Mutations in an antibody Fv against a DUF2635 protein

The target was the DUF2635 domain-containing protein of Laribacter hongkongensis.

Target sequence: MKTILVIAAPGRVVPQLDLTRVITDAEAVEVPAHTWYLRHLRSGDLLPAEAGDKPAATQPATKRRKGA

Starting Fv, with VH and VL each numbered sequentially: VH: QVQLVQSGAEVKKPGSSVKVSCKASGGSLRNVEISWVRQAPGQGLEWMGGIIPIYDVTNYAQKFQGRVTITADESTSTAYMELSSLRSEDTAVYYCARQLLGRRGGKVDIIWGQGTMVTVSS VL: DIQMTQSPSTLSASVGDRVTITCRASQSVDDELAWYQQKPGKAPKLLIYKASSLQSGVPSRFSGSGSGTEFTLTISSLQPDDFATYYCQQDEGLPLTFGGGTKVEIK

Co-folded model of the target and the binder:
């Protein structure tokens, strides 16, 4: 499965498919090119990320910061 | 200001292929999704598939899976749709549409090409 | 696939009439619904996005409402320029799907 590099729009939190992790506006995350993430790119809750953004480990969805 | 310019009309025989181009004049294919939509004479709009060029991610409607190939060339800002094994029911106007991704507030920024008539007849 | 059912398929109305077109989805599309206008020989033109948001440059006589599975497009006072075919389209899920269209004919 192809992967895509995305970051949440400022102030947004988008759950990942595994429900244990989230995507925040602080760090770019590599995710599968799944319909869930593509829909959020179209809606603007996710932004395309470029080389040079900070790809980092995702935060668990159960952390104090809630998935939106 | 960005415009989508499509290649000219084509007349094809059954069993052949057609490749329609869609050039983004005055803009790029970065951070966009390009969709292909067709319309048979007197009929409604039908989504065929799309591509997100920066990721090289394609999605096809199941009806066209195996017959359609959508590609993009970022260096020329041009997307392509190739439909193979043409039949008479593939006679239609084929449109490309470009939507910006990541538009704040969920705003839709979409532009359409002028359409390309493809006629399949023996 | 998410099926989009439009009604009516054809509608005749006079200038000044209030026109309402409906669109039903086979499953919830939340607010991920757009309305397009198309005139013969032309590409579709986006009127409404996110069910109810008016696209820039579209006259305010056009409005959209609904969420989930039921949506409407309303033209508050039909004008001669509004003779066209109207399509709903969902982008909640792939494949993207259009309604069958509603042709508005002006008497």
């Amino acid at each position: 499965m192809k992967t895509i590099l995305v970051i949440a729009a400022p102030g947004r939190v988008v759950p990942q498919l595994d429900l244990t992790r989230v995507i925040t506006d602080a760090e770019a995350v590599e995710v599968p090119a799944h319909t869930w993430y593509l829909r959020h790119l179209r809606s603007g809750d996710l932004l395309p990320a470029e080389a040079g953004d900070k790809p980092a480990a995702t935060q668990p969805a159960t952390k104090r910061r809630k998935g939106a | 200001q960005v415009q989508l310019v499509q290649s000219g009309a084509e007349v094809k025989k059954p069993g052949s292929s057609v490749k329609v181009s869609c050039k983004a004049s005055g803009g790029s294919l970065r951070n966009v999704e390009i969709s292909w939509v067709r319309q048979a004479p007197g009929q409604g709009l039908e989504w065929m598939g799309g591509i997100i060029p920066i990721y090289d991610v394609t999605n096809y409607a199941q009806k066209f899976q195996g017959r359609v190939t959508i590609t993009a060339d970022e260096s020329t800002s041009t997307a392509y749709m190739e439909l193979s094994s043409l039949r008479s029911e593939d006679t239609a106007v084929y449109y490309c549409a470009r939507q910006l991704l990541g538009r704040r507030g969920g705003k839709v920024d979409i532009i359409w090409g002028q359409g390309t008539m493809v006629t399949v007849s023996s | 696939d998410i099926q989009m059912t439009q009604s009516p398929s054809t509608l005749s109305a006079s200038v000044g009439d209030r026109v309402t077109i409906t669109c039903r989805a086979s499953q919830s599309v939340d607010d991920e619904l757009a309305w397009y206008q198309q005139k013969p020989g032309k590409a579709p033109k986006l009127l409404i996005y996110k069910a109810s948001s008016l696209q820039s440059g579209v006259p305010s006589r056009f409005s959209g409402s609904g969420s989930g599975t039921e949506f409407t497009l309303t033209i508050s006072s039909l004008q001669p320029d509004d003779f066209a075919t109207y399509y709903c389209q969902q982008d909640e899920g792939l494949p993207l799907t259009f309604g069958g269209g509603t042709k508005v004919e002006i008497k």

All structures and outcomes described here were predicted by computation, and none was checked by experiment.

Mutant 1. If VL p.Glu32Asp and VL p.Glu92Phe went ahead, the starting design was predicted to be outperformed as a binder. VL Glu32 had only grazed Arg39 and Ser43 on the target helix, whereas the shorter aspartate formed a salt bridge with Arg39, as did nearby VL Asp30. VL Phe92, in CDR-L3, gave up the glutamate's salt bridge but still packed against that arginine. Carboxylates beside an aromatic ring plausibly suited its flat, charged group, although neither mutation could be credited alone. This mutant became the incumbent.

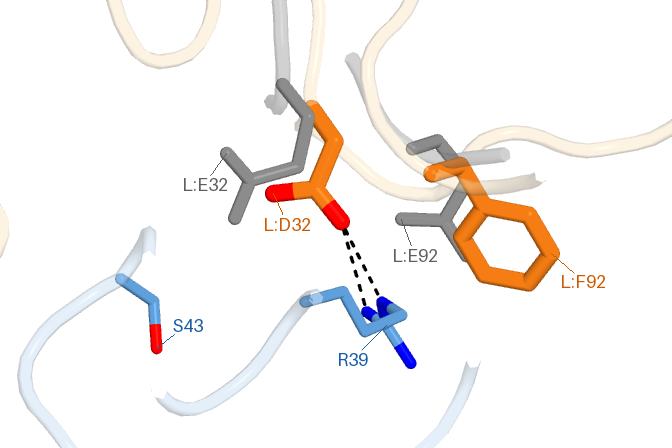
VL p.Glu92Phe and VL p.Glu32Asp beside target Arg39 and Ser43, with old side chains in gray, new ones in orange and target residues in blue. These views use one predicted model apiece and draw its polar contacts as dashes; the description keeps to bonds found in a majority of the models.

Mutant 2. Were VH p.Tyr55Thr and VH p.Gly102Ser adopted, the target was expected to be held far more weakly. VH Tyr55 had lain against target strand residues Ile4, Leu5 and Pro48 and hydrogen-bonded to the Leu5 backbone, while VH Gly102 had bonded backbone to backbone with target Leu41. The mutant could not be placed reliably, so the cause might have been the lost ring, the lost glycine or both. The incumbent stayed.

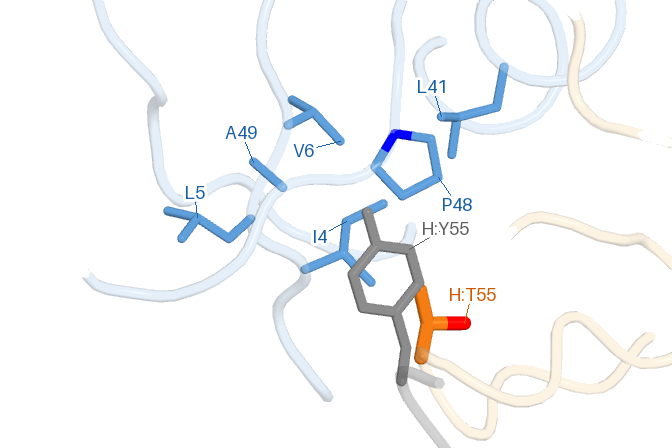
VH p.Tyr55Thr with nearby target residues, including Ile4, Leu5 and Pro48.

Mutant 3. The VL p.Leu94Ile mutant seemed, as modelled, to bind about as strongly as the incumbent. Leucine had brushed target Thr35, Leu38 and Arg42, and isoleucine brushed only Thr35 and Arg42. Moving a hydrocarbon branch at so loose a contact apparently mattered little, and leucine was retained.

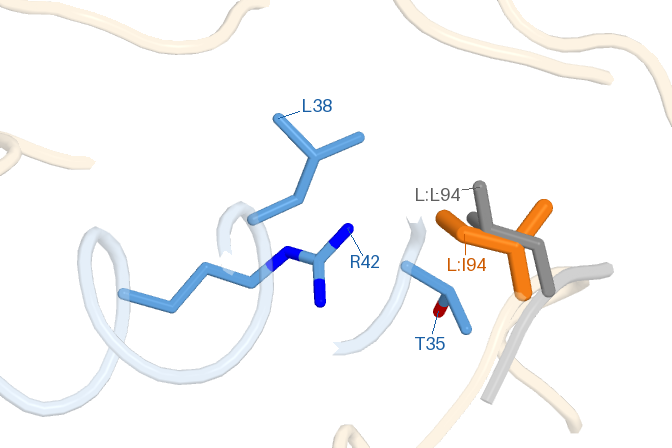
VL p.Leu94Ile beside target Thr35, Leu38 and Arg42.

Mutant 4. If VH p.Gly102Pro was introduced, the incumbent was predicted to remain much the better binder. No dependable bound structure emerged. Proline lacks an amide hydrogen and restricts backbone angles, so it probably disturbed the CDR-H3 conformation that had let glycine bond to the backbone of target Leu41. The mutation was dropped.

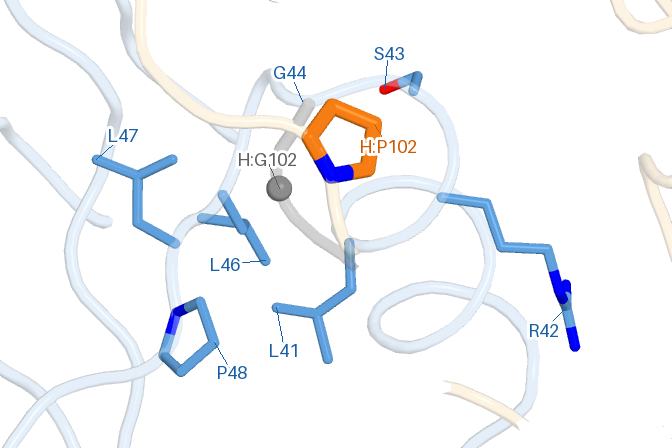
VH p.Gly102Pro among target residues including Leu41, Arg42, Ser43 and Gly44.

Mutant 5. With VH p.Arg103Gln and VL p.Leu96Val adopted, the target was expected to be held about equally tightly. VH Gln103 skimmed target Ser43 and Gly44 as arginine had, and the shorter VL Val96 lost leucine's faint contact with target Arg42. Neither original side chain appeared to contribute much in this setting, and the incumbent was unchanged.

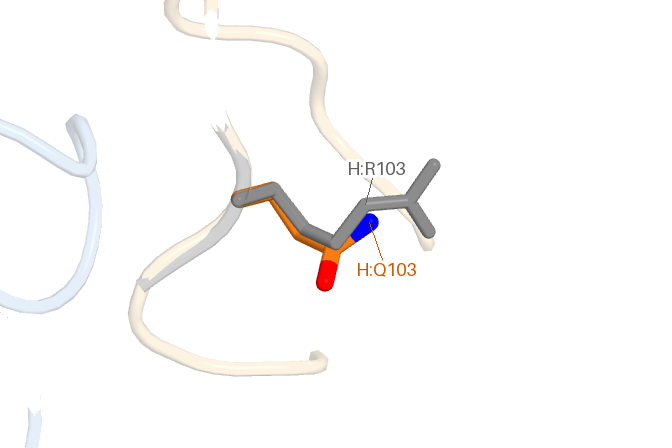
VH p.Arg103Gln, with no target residue near enough to be drawn.

Mutant 6. The VL p.Asp30Arg mutant appeared to match the incumbent in predicted affinity. A salt bridge from CDR-L1 to target Arg39 gave way to a close approach of positive charges. The contacts did not explain this tolerance, though the bridge from VL Asp32 may have sufficed. Aspartate was kept.

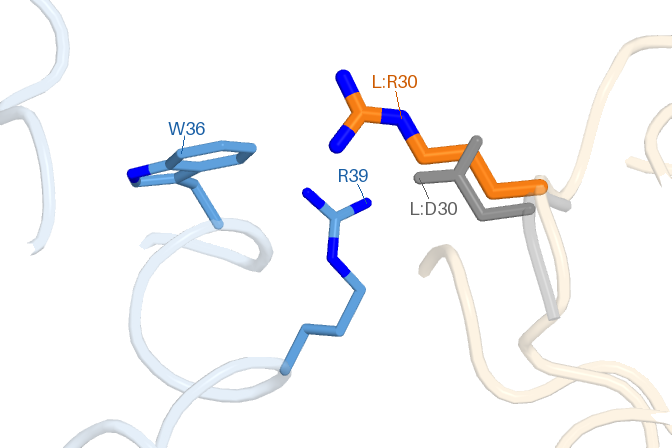
VL p.Asp30Arg beside target Trp36 and Arg39.

Mutant 7. If VH p.Leu101Gln went ahead, the incumbent was computed to be by far the stronger binder. This CDR-H3 leucine had rested against Leu41 and Arg42 of the target helix; with glutamine, the binding arrangement was uncertain. A polar amide was probably a poor partner for a leucine and the hydrocarbon stem of an arginine. The mutant was set aside.

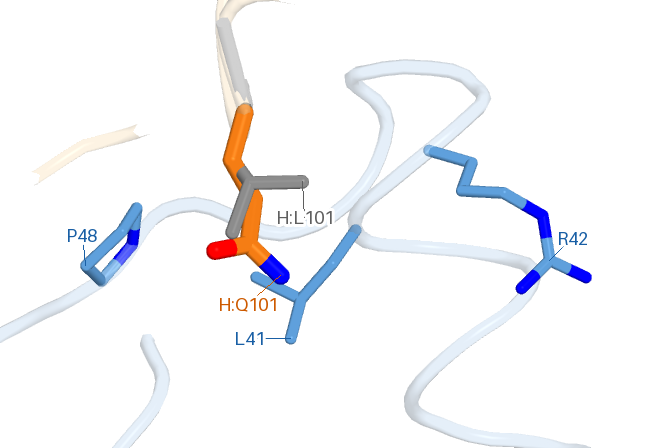
VH p.Leu101Gln beside target Leu41, Arg42 and Pro48.

Mutant 8. Were VH p.Glu33Tyr adopted, the target was predicted to be held more weakly. The CDR-H1 glutamate had formed a salt bridge with target Arg42, which tyrosine scarcely reached. VL Asp91 took up a bridge to that arginine, and the VL Leu94 backbone bonded to target Thr35, but these gains apparently could not replace the original charge pair. Glutamate remained.

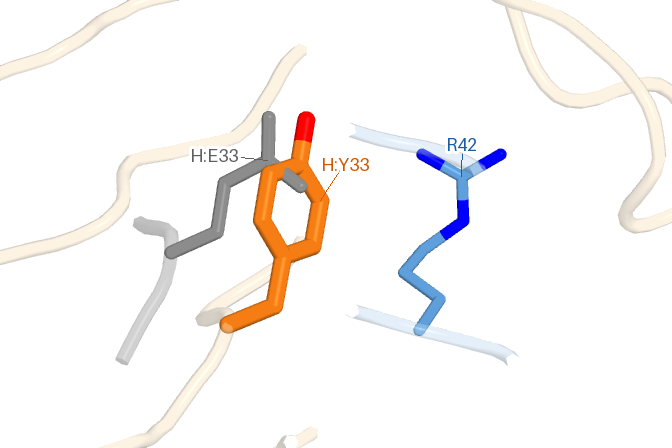
VH p.Glu33Tyr beside target Arg42.

Mutant 9. The VL p.Leu94Thr mutant seemed, by prediction, to bind more strongly than the incumbent. Threonine kept leucine's light contacts with target Thr35 and Arg42 and lost that with Leu38, while VL Leu96 now packed against Arg42. Since isoleucine had made little difference, smaller size or polarity, rather than branching, may have helped CDR-L3 settle against the helix. This became the incumbent.

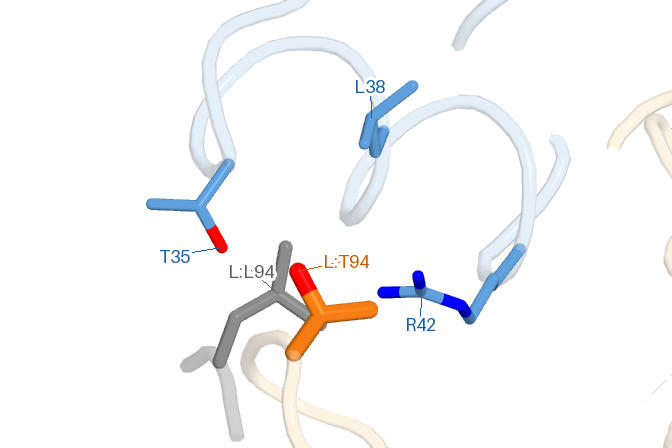
VL p.Leu94Thr beside target Thr35, Leu38 and Arg42.

Mutant 10. If VH p.Arg103Lys and VH p.Val108Pro were introduced, the incumbent was expected to be surpassed as a binder. Lysine, like arginine, only skirted target Ser43 and Gly44, and neither residue at VH 108 made lasting contact. VL Asp91, however, gained packing and a backbone hydrogen bond with target Arg42. Proline might have stiffened CDR-H3 and acted indirectly, but its effect was not separated from that of lysine. Both mutations were carried forward.

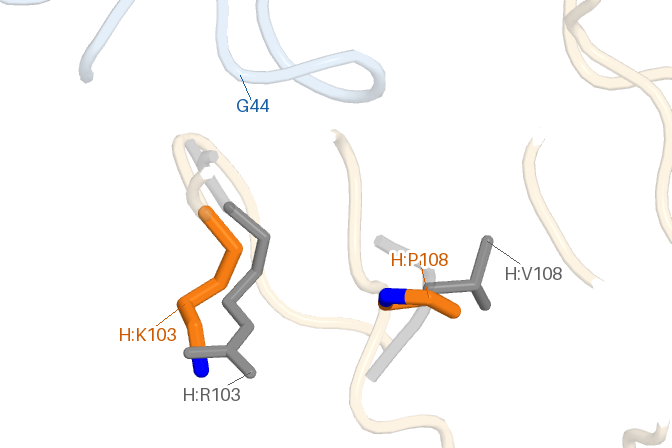
VH p.Arg103Lys and VH p.Val108Pro with target Gly44.

Mutant 11. With VL p.Asp91Glu and VL p.Phe92Leu adopted, the predicted hold on the target was far weaker. The longer VL Glu91 lost aspartate's packing and backbone hydrogen bond with target Arg42, while VL Leu92 still lay against target Arg39, though without an aromatic face. Conserving charge and hydrophobicity seemed insufficient where shape mattered, but either mutation could have been responsible. Neither was kept.

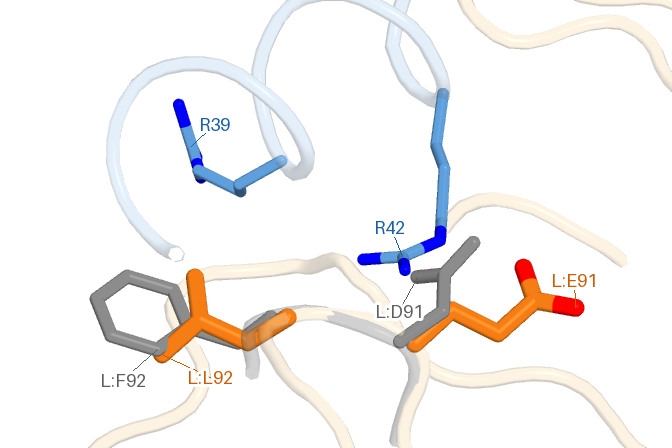
VL p.Phe92Leu and VL p.Asp91Glu beside target Arg39 and Arg42.

Mutant 12. The mutant combining VH p.Lys103Gln and VL p.Phe92Glu appeared, as computed, to bind much less strongly than the incumbent. VH 103 stayed marginal to target Ser43 and Gly44, VL 92 exchanged packing on target Arg39 for a salt bridge, and VL Thr94 gained a hydrogen bond to target Thr35. Because VH Gln103 had been tolerated in mutant 5, suspicion fell on the lost ring, although that change was not isolated. The incumbent stood.

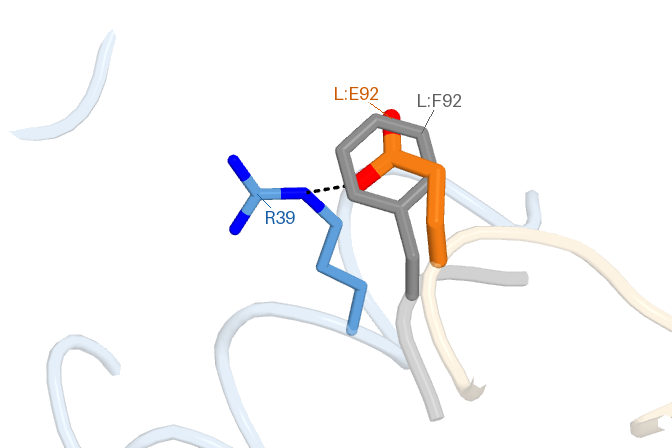
VL p.Phe92Glu beside target Arg39.

Mutant 13. If VH p.Val57Pro went ahead, the incumbent was predicted to bind better by a wide margin. Valine had packed against target loop residues Lys2 and Ala33, and proline kept only Ala33. New hydrogen bonds from VL Thr94 to target Thr35 did not compensate. Proline may also have strained CDR-H2 next to VH Asp56, another partner of target Lys2. Valine was retained.

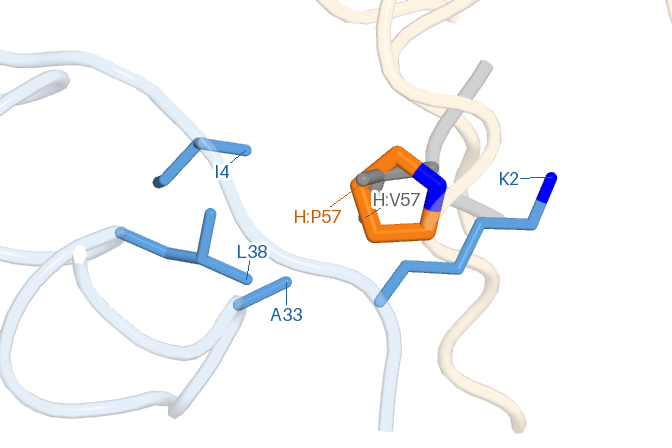
VH p.Val57Pro beside target Lys2, Ile4, Ala33 and Leu38.

Mutant 14. Were VH p.Ile54Lys and VH p.Gln99Tyr adopted, the target was expected to be held less tightly. Lysine preserved isoleucine's packing on target Pro48 and added a salt bridge to Glu50, while tyrosine packed against target Arg42, which glutamine had hardly met. VH Arg104 and VL Thr94 also gained contacts with target Ala9 and Thr35, respectively. Yet VH Gly106 lost its backbone bond to target Ser43, and VL Asp91 its packing on target Arg42, perhaps through crowding near the helix. Both mutations were discarded.

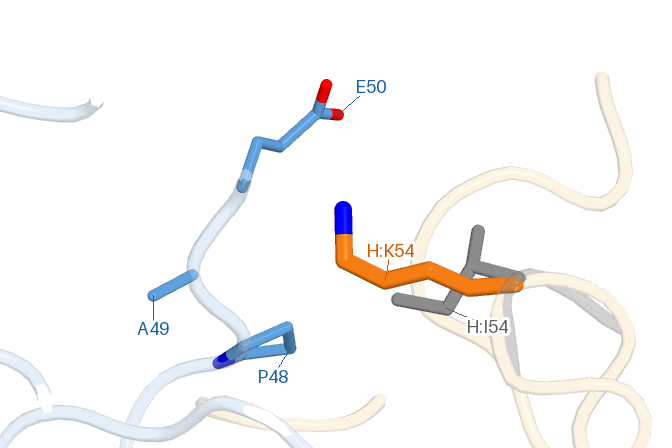
VH p.Ile54Lys beside target Pro48, Ala49 and Glu50.

Mutant 15. The VH p.Gly106Ile mutant seemed, as modelled, to bind less strongly than the incumbent. Glycine's backbone bond to target Ser43 disappeared, and isoleucine found no stable partner. VL Asp91 lost its grip on target Arg42, while VH Arg104 came against target Gly44 and the like-charged Arg12. The bulky side chain had probably reshaped CDR-H3, and glycine was kept.

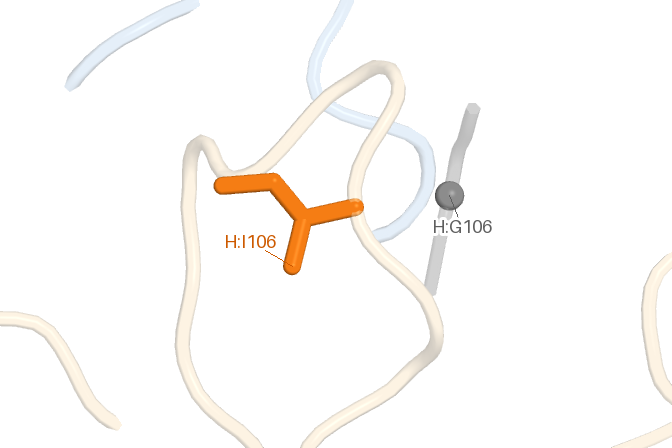
VH p.Gly106Ile, with the old binder superimposed on the new pose and no target residue near enough to be drawn.

Mutant 16. If VH p.Leu101Ile and VH p.Gly102Glu were introduced, the incumbent was expected to remain far the better binder. Isoleucine packed on target Leu41 and Pro48 instead of Leu41 and Arg42; glutamate lost glycine's backbone bond to target Leu41 and merely brushed Leu47 and Pro48. VH Gln99 gained a bond to the target Arg42 backbone, but VH Gly106 and VL Asp91 lost their holds on the helix. Every mutant replacing VH Gly102 had fared very poorly, suggesting a need for glycine, though only proline was tried alone. Neither mutation was retained.

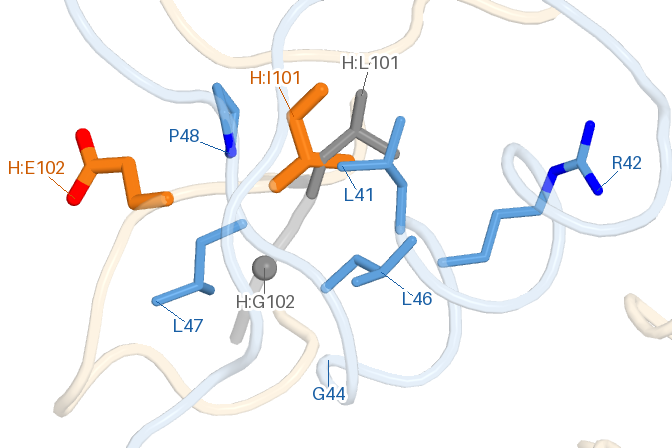
VH p.Leu101Ile and VH p.Gly102Glu among target residues including Leu41, Arg42, Leu47 and Pro48.

The best design overall was mutant 10, which was predicted to bind far better than the starting Fv. It carried p.Glu32Asp, p.Glu92Phe and p.Leu94Thr in VL, and p.Arg103Lys and p.Val108Pro in VH.

Final sequence: VH: QVQLVQSGAEVKKPGSSVKVSCKASGGSLRNVEISWVRQAPGQGLEWMGGIIPIYDVTNYAQKFQGRVTITADESTSTAYMELSSLRSEDTAVYYCARQLLGKRGGKPDIIWGQGTMVTVSS VL: DIQMTQSPSTLSASVGDRVTITCRASQSVDDDLAWYQQKPGKAPKLLIYKASSLQSGVPSRFSGSGSGTEFTLTISSLQPDDFATYYCQQDFGTPLTFGGGTKVEIK

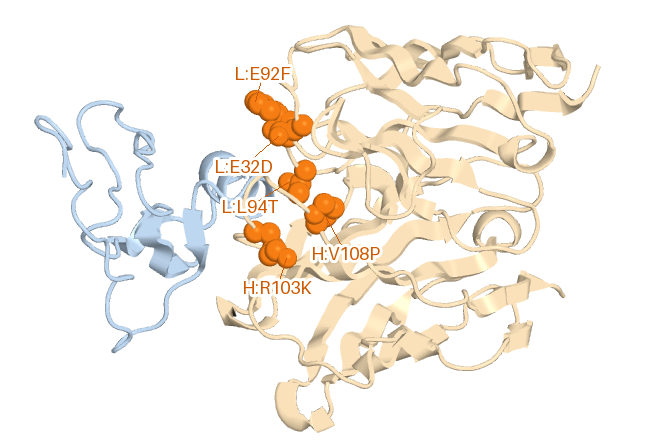
The whole final complex, with the target in pale blue, the binder in pale orange and side chains that differ from the start as orange spheres.

The predictions favored a binder that met the target's helical arginines with both negative charge and close packing. Target Arg39 was served by VL Asp32 and aromatic VL Phe92, while the charge of VL Asp30 was dispensable. Target Arg42 was served by acidic VH Glu33 and hydrophobic VH Leu101, supported by VL Asp91 and Leu96, with small, polar VL Thr94 nearby. Glycines at VH 102 and 106 allowed backbone bonds to target Leu41 and Ser43, and VH Lys103 with Pro108 was favored as a pair despite little direct contact. In CDR-H2, hydrophobic VH Ile54 and aromatic Tyr55 covered the target strands, while acidic VH Asp56 and nonpolar Val57 held target Lys2.

The predictions disfavored replacing either glycine, exchanging VH Glu33 for tyrosine, or putting glutamine at VH 101 or proline at VH 57. Mutants that lost the ring at VH 55 or VL 92 also fared poorly, though each carried a second mutation. Added salt bridges and hydrogen bonds did not rescue mutants that had lost the backbone bonds to the helix.